Engineer: The binder covers a mostly helical surface of an Hpt domain-containing protein, where methionine, leucine and phenylalanine form a hydrophobic patch bordered by acidic side chains.

The target is: MTQDLIDTATYTELCDAMGADFVAELVNTFLEDAPNMIAALKLGASNGDVDAYRRAAHSIKSNAEVFGAAPLAKQAREMELTGLPVANPPIPTLEAIYADTVRCLRALRDA

The starting antibody Fv, numbered sequentially along each chain, is: VH: EVQLVQSGAEVKKPGESLKISCKGSGYSFGSDFFGWVRQMPGKGLEWMGIIYLGFGLTRYSPSFQGQVTISADKSISTAYLQWSSLKASDTAMYYCARRSVKEPEEHFWGQGTLVTVSS VL: DIQMTQSPSSLSASVGDRVTITCRASQSISKYLNWYQQKPGKAPKLLIYAADKLASGVPSRFSGSGSGTDFTLTISSLQPEDFATYYCQQSKSAPYTFGQGTKVEVK

The predicted pose of the binder on its target:
Amino acid sequence: MTQDLIDTATYTELCDAMGADFVAELVNTFLEDAPNMIAALKLGASNGDVDAYRRAAHSIKSNAEVFGAAPLAKQAREMELTGLPVANPPIPTLEAIYADTVRCLRALRDA
Amino acid sequence: EVQLVQSGAEVKKPGESLKISCKGSGYSFGSDFFGWVRQMPGKGLEWMGIIYLGFGLTRYSPSFQGQVTISADKSISTAYLQWSSLKASDTAMYYCARRSVKEPEEHFWGQGTLVTVSS
Amino acid sequence: DIQMTQSPSSLSASVGDRVTITCRASQSISKYLNWYQQKPGKAPKLLIYAADKLASGVPSRFSGSGSGTDFTLTISSLQPEDFATYYCQQSKSAPYTFGQGTKVEVK
Repeated sequence: MTQDLIDTATYTELCDAMGADFVAELVNTFLEDAPNMIAALKLGASNGDVDAYRRAAHSIKSNAEVFGAAPLAKQAREMELTGLPVANPPIPTLEAIYADTVRCLRALRDA
Repeated sequence: EVQLVQSGAEVKKPGESLKISCKGSGYSFGSDFFGWVRQMPGKGLEWMGIIYLGFGLTRYSPSFQGQVTISADKSISTAYLQWSSLKASDTAMYYCARRSVKEPEEHFWGQGTLVTVSS
Repeated sequence: DIQMTQSPSSLSASVGDRVTITCRASQSISKYLNWYQQKPGKAPKLLIYAADKLASGVPSRFSGSGSGTDFTLTISSLQPEDFATYYCQQSKSAPYTFGQGTKVEVK
């Protein structure tokens, strides 16, 4: 479950490179700011703003990759590459993966 | 191929402002870490600070807190180091360094920017 | 802040020598220690990260060891291109302080 949401080798290499204290701060900041990134994604979709939608998807993908959050990064990458669809942008899917990712990141930060 | 190219040498007077740059190429700039290191003439390395470009999260050495500003513009893959009022003691070589999250065994350094501040 | 103290500040060595440089942290930094090489007029180059992991493209004659407060960089057989200044840097917590450097000189 946790192993499927986070590539722990990637997370460990981040800690090796930056120190565990800074990585914990990065996790905290990501968890505080990710709702704003998702809100930007939703706003782009509701306004029909293809560029804003892609920029928000790119931001989510890029930050998720840092922590090894592979399913979240994959979903965001697909949204970035596909662009804003005519109907039913897969934002609920992204949000479900994000919720699971939060639990896993908290567990890794606190271990 | 990843490269970091810093802006050219600067000769300034005390009290002047300055913004030096470090441009990355061959890589997406948006989710990486960018650090600045000072080396005064004939001296060792001093860590100044770091920025995570994903959130703009910065950390400064206490010695540099309030003395410089670290920033970035990820749309042009560029990080900045900025002084609002230079002092003669700011005379040094300034290096930028990029830390890759995906490949932590790789560090990339810019060539350095020599800043000379004299009256 | 975590203080980093290197020993010695300089040393003279010949090609083929085994060279050992030590670095001591003022408090435990676990394994979060980097080693850099710097040649005159050049930017630093990463040699070792996480105390004992070799950076990309670094020859195997370089090795790192230690944990906690005491760390060692070893060059098993010094080569002509290894005459340089070496710095340790702790990466446990900001500010990521450097040691004062160790100059390795010919002869």

How do they meet?

Analyst: All structures and outcomes here come from computation, not experiment. The heavy chain covers target Leu14, Met18, Phe22 and Leu26, while light-chain lysines form salt bridges with target Asp16 and Asp21. Each variant builds on the best design so far and is compared with it.

Engineer: What do heavy-chain p.Gly30Asp and p.Phe55Leu do?

Analyst: The modelled interface improves greatly, and both are carried forward. In CDR-H1, Asp30 hydrogen-bonds to target His58, where glycine had no stable contact. In CDR-H2, Leu55 keeps phenylalanine's contacts with target Thr29, Phe30 and Asn63 and adds Asp33. Either mutation could account for the gain.

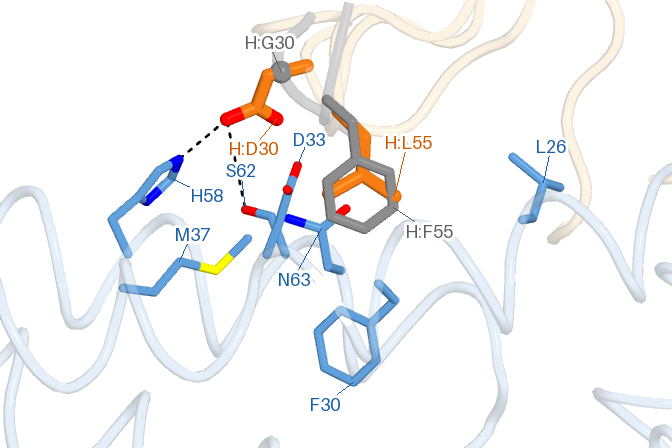
Heavy-chain p.Gly30Asp and p.Phe55Leu, with old side chains gray, new ones orange, and target residues including Phe30, Asp33 and His58 blue. These views use one predicted model apiece and draw its polar contacts as dashes; the text counts only contacts that most of the models share.

Engineer: And heavy-chain p.Leu55Phe with p.Leu57Asn?

Analyst: They are expected to reduce affinity sharply. Phe55 trades target Asp33 for Phe67. Asn57 gains hydrogen bonds to target Glu25 and Thr29, but sets a polar amide against Phe22 and Leu26, which probably suit leucine better.

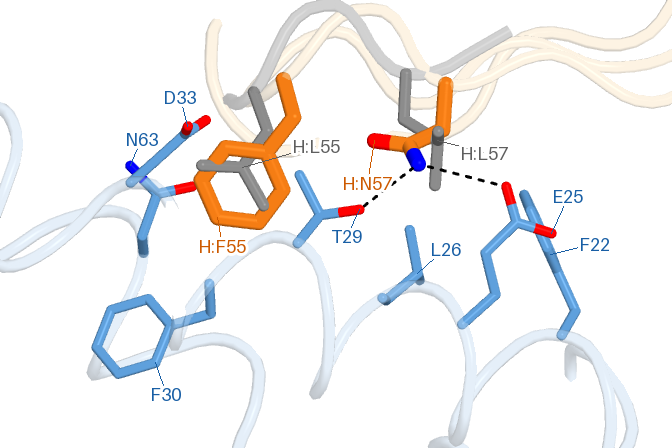
Heavy-chain p.Leu55Phe and p.Leu57Asn beside target Phe22, Glu25, Leu26 and Thr29.

Engineer: What about heavy-chain p.Gly54Asn with light-chain p.Tyr96Gly?

Analyst: The modelled interface deteriorates markedly. Asn54, like glycine, only grazes the target. In CDR-L3, Tyr96 lies against target Met18 and hydrogen-bonds to its backbone; glycine does neither. That loss may outweigh the contacts gained elsewhere.

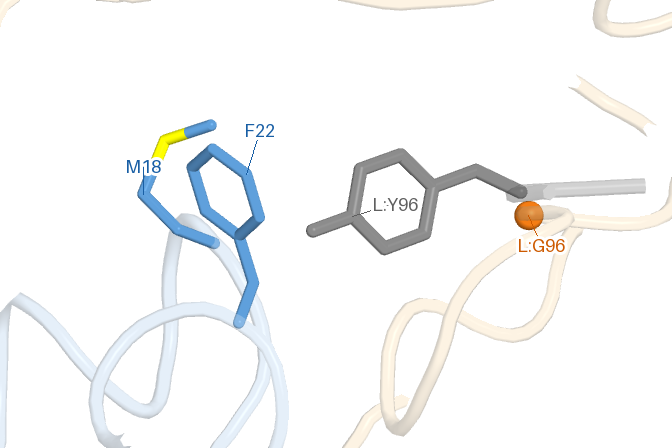
Light-chain p.Tyr96Gly with target Met18 and Phe22.

Engineer: Heavy-chain p.Gly54Asp with light-chain p.Tyr96Arg?

Analyst: This pair is expected to reduce affinity. Asp54 gains a hydrogen bond to target Asn63, and Arg96 preserves both interactions with target Met18, so the contacts don't explain the decline.

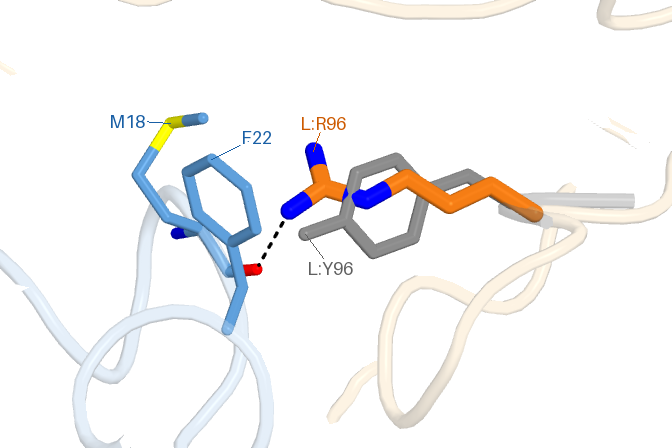
Light-chain p.Tyr96Arg with target Met18 and Phe22.

Engineer: How do heavy-chain p.Val101Ile and light-chain p.Tyr96Leu fare?

Analyst: The modelled interface deteriorates. In CDR-H3, the larger Ile101 keeps target Leu14 and reaches Val66. Leu96, however, has no hydroxyl and loses hold of target Met18, which seems the likelier cost.

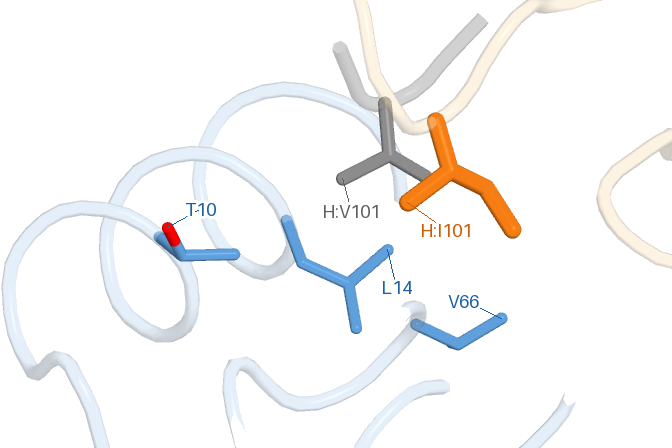
Heavy-chain p.Val101Ile near target Leu14 and Val66.

Engineer: And heavy-chain p.Tyr52Phe with light-chain p.Lys92His?

Analyst: Together they are expected to reduce affinity. Phe52 still rests on target Leu26 and Val66, but lacks the hydroxyl that bonded to Asn63. His92 gives up the salt bridge to target Asp21. Either polar loss could matter.

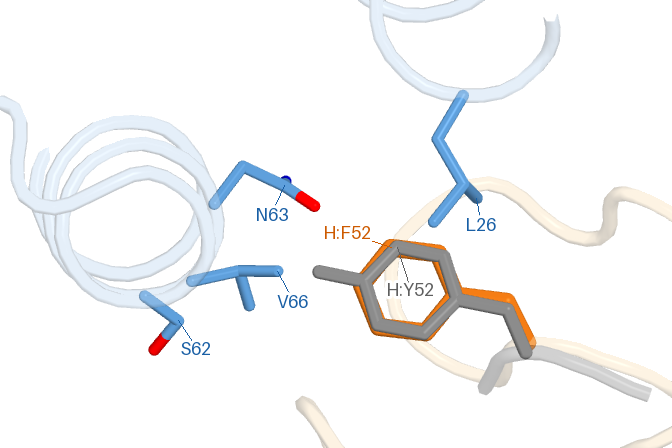
Heavy-chain p.Tyr52Phe among target Leu26, Asn63 and Val66.

Engineer: What does light-chain p.Ser93Asp do alone?

Analyst: The modelled interface holds about level, so serine stays. Ser93 touches target Asp21, whereas aspartate merely brushes Gly19, suggesting that the serine contact contributes little.

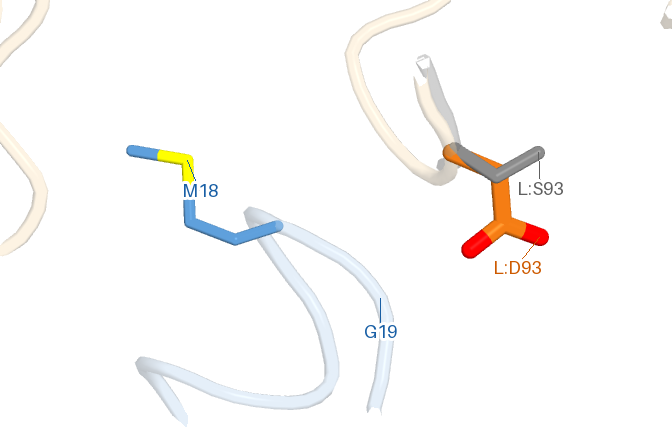
Light-chain p.Ser93Asp near target Met18 and Gly19, with the old binder superimposed on the new pose.

Engineer: Heavy-chain p.Leu55Ala with light-chain p.Tyr32Trp?

Analyst: The modelled interface deteriorates severely, and the binder cannot be placed reliably. Alanine may be too short to replace leucine against target Thr29 and Phe30, or tryptophan too bulky where tyrosine met target Cys15 and Asp16. Both ideas remain conjecture.

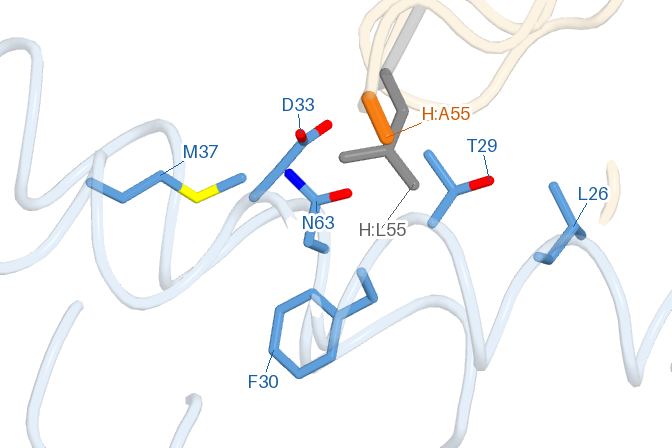
Heavy-chain p.Leu55Ala with target Thr29, Phe30 and Asp33.

Engineer: What about light-chain p.Ala94Pro?

Analyst: It is expected to enhance affinity and joins the best design so far. Alanine made no lasting contact, while proline meets target Phe22, and light-chain Tyr32 now touches target Gly19. The nonpolar ring plausibly covers more of the hydrophobic patch and may also stiffen CDR-L3.

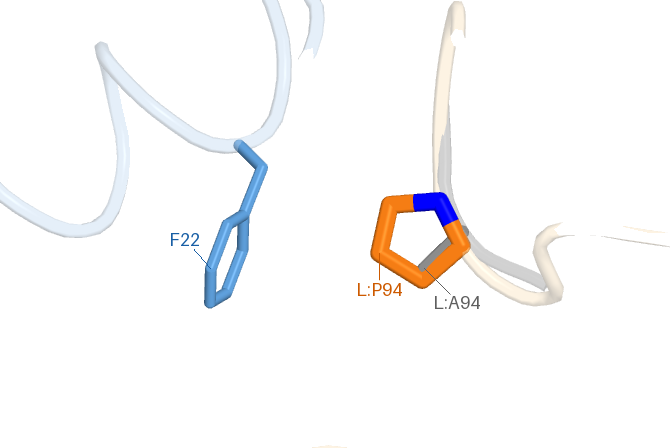
Light-chain p.Ala94Pro beside target Phe22.

Engineer: And light-chain p.Ser93Gly?

Analyst: Predicted affinity is essentially unchanged, and the mutation is not kept. Serine's contact with target Asp21 gives way to glancing ones with Met18, Asp21 and Phe22, so this side chain again looks dispensable.

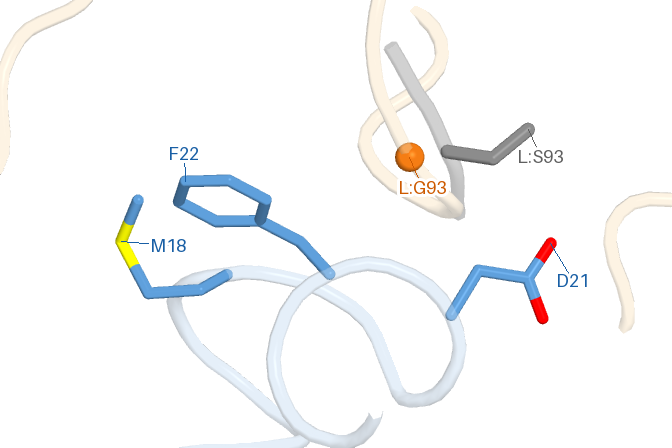
Light-chain p.Ser93Gly near target Met18, Asp21 and Phe22.

Engineer: How about heavy-chain p.Asp30Glu with light-chain p.Ser93Leu?

Analyst: Here the modelled interface deteriorates. Glu30 retains the hydrogen bond and packing with target His58, but Leu93 scarcely reaches target Asp21. Heavy-chain Val101 also loses target Val66, and light-chain Tyr32 loses target Gly19. Perhaps the longer side chains shift the fit.

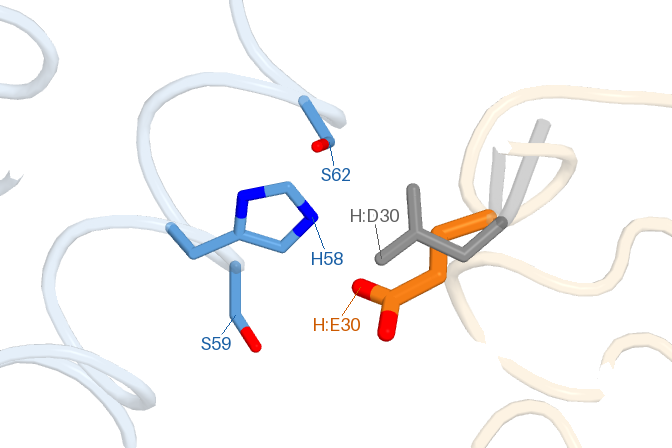
Heavy-chain p.Asp30Glu with target His58, Ser59 and Ser62.

Engineer: Heavy-chain p.Leu55Phe with p.Pro104Val?

Analyst: That variant is expected to reduce affinity. Val104 keeps target Glu13 and adds Ala17. Phe55 exchanges target Asp33 for Leu26, and heavy-chain Gly54 loses its backbone hydrogen bond to target Asn63. The aromatic ring may displace the loop, though its effect isn't isolated.

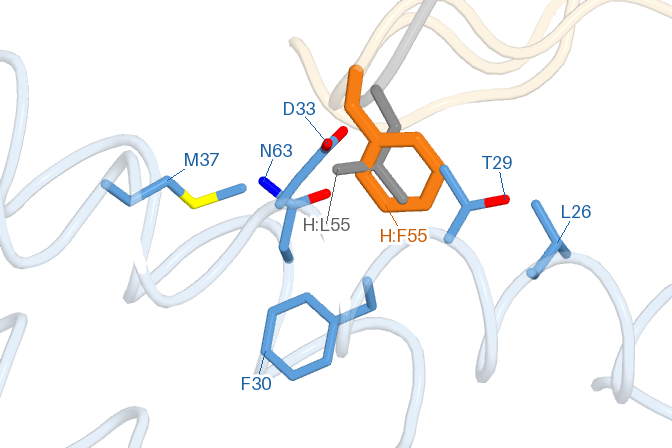
Heavy-chain p.Leu55Phe among target Leu26, Phe30, Asp33 and Asn63.

Engineer: What happens with light-chain p.Ser91Ala?

Analyst: The modelled interface is much the same, and serine remains. Both residues hydrogen-bond to target Gly19 backbone to backbone, which presumably makes the hydroxyl unnecessary.

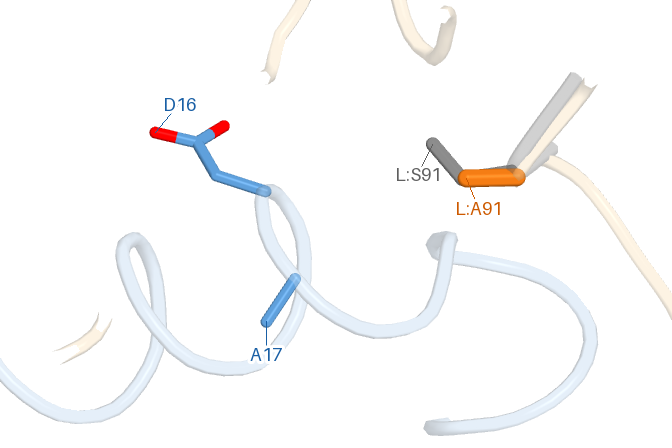
Light-chain p.Ser91Ala near target Asp16 and Ala17.

Engineer: And heavy-chain p.Arg99Leu?

Analyst: Expected affinity hardly moves, so arginine stays. Contact shifts from target Ala17 to Met18, while light-chain Ser93 lets go of target Asp21. Arginine has no salt bridge to the target here, which may be why its charge is expendable.

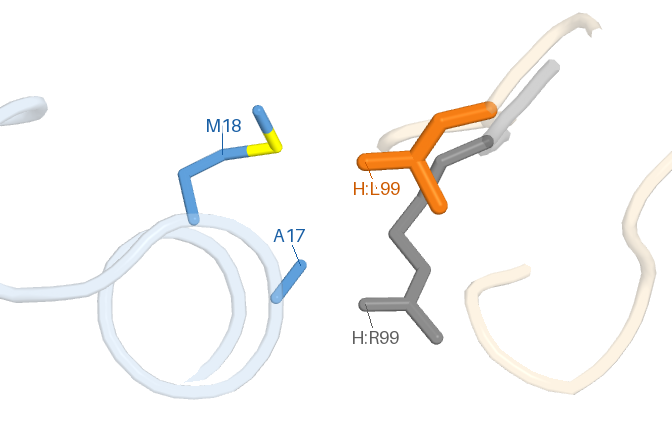
Heavy-chain p.Arg99Leu beside target Ala17 and Met18.

Engineer: What about heavy-chain p.Leu57Asn by itself?

Analyst: The modelled interface deteriorates. Asparagine hydrogen-bonds to target Glu25 and Thr29 but loses Phe22. Nearby, heavy-chain Gly54 loses its bond to target Asn63, and heavy-chain Leu55 its contact with target Asp33. The new hydrogen bonds apparently cannot replace leucine's hydrophobic fit.

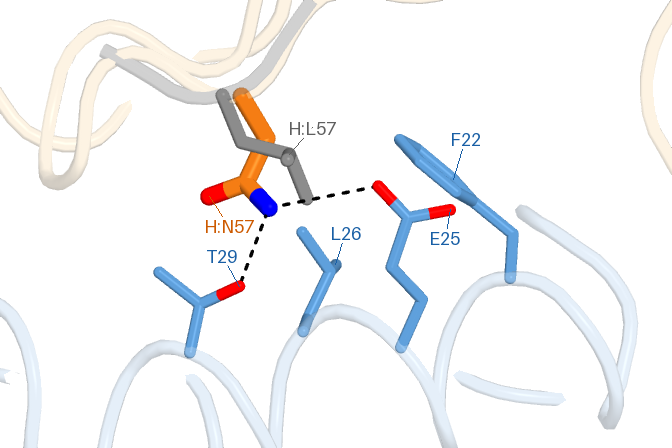
Heavy-chain p.Leu57Asn with target Phe22, Glu25, Leu26 and Thr29.

Engineer: And light-chain p.Lys92Tyr with p.Tyr96Lys?

Analyst: These are expected to reduce affinity. Tyr92 touches target Asp21 but cannot form lysine's salt bridge. Lys96 keeps the hydrogen bond to the backbone of target Met18 without tyrosine's packing. Either loss may be responsible.

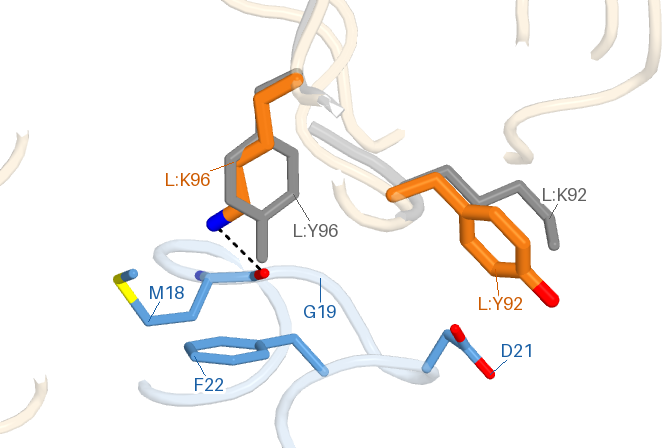
Light-chain p.Lys92Tyr and p.Tyr96Lys near target Met18, Asp21 and Phe22.

Engineer: Which design is best overall?

Analyst: The one carrying heavy-chain p.Gly30Asp and p.Phe55Leu with light-chain p.Ala94Pro. Its modelled interface is confidently predicted and greatly improved over the start.

Its sequence is: VH: EVQLVQSGAEVKKPGESLKISCKGSGYSFDSDFFGWVRQMPGKGLEWMGIIYLGLGLTRYSPSFQGQVTISADKSISTAYLQWSSLKASDTAMYYCARRSVKEPEEHFWGQGTLVTVSS VL: DIQMTQSPSSLSASVGDRVTITCRASQSISKYLNWYQQKPGKAPKLLIYAADKLASGVPSRFSGSGSGTDFTLTISSLQPEDFATYYCQQSKSPPYTFGQGTKVEVK

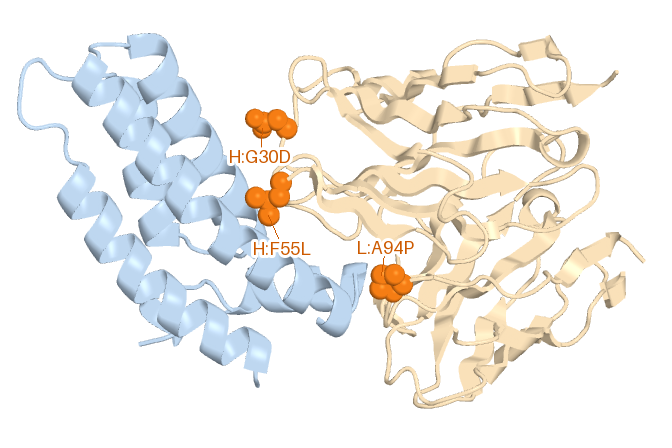
The final complex, with the target pale blue, the binder pale orange and the mutated side chains as orange spheres.

Engineer: So what does this target want from a binder?

Analyst: The predictions favor nonpolar cover for target Met18, Phe22, Leu26 and Phe30, supplied by heavy-chain Phe33, Leu55 and Leu57 and light-chain Pro94 and Tyr96. Of these, only Leu57 and Pro94 are supported by single mutations.

Around that patch they favor polar partners: heavy-chain Asp30 for target His58, and heavy-chain Tyr52 and the Gly54 backbone for target Asn63. Positive charges meet the acidic border, with light-chain Lys31 and Lys53 at target Asp16, light-chain Lys92 at target Asp21, and heavy-chain Arg59 and Lys102 at target Glu25 and Glu65.

Light-chain Ala91, Asp93 or Gly93 and heavy-chain Leu99 are tolerated without gain. The predictions argue against asparagine at heavy-chain 57 and, on the weaker evidence of paired mutations, against phenylalanine or alanine at heavy-chain 55 and against replacing heavy-chain Tyr52 or light-chain Lys92 or Tyr96.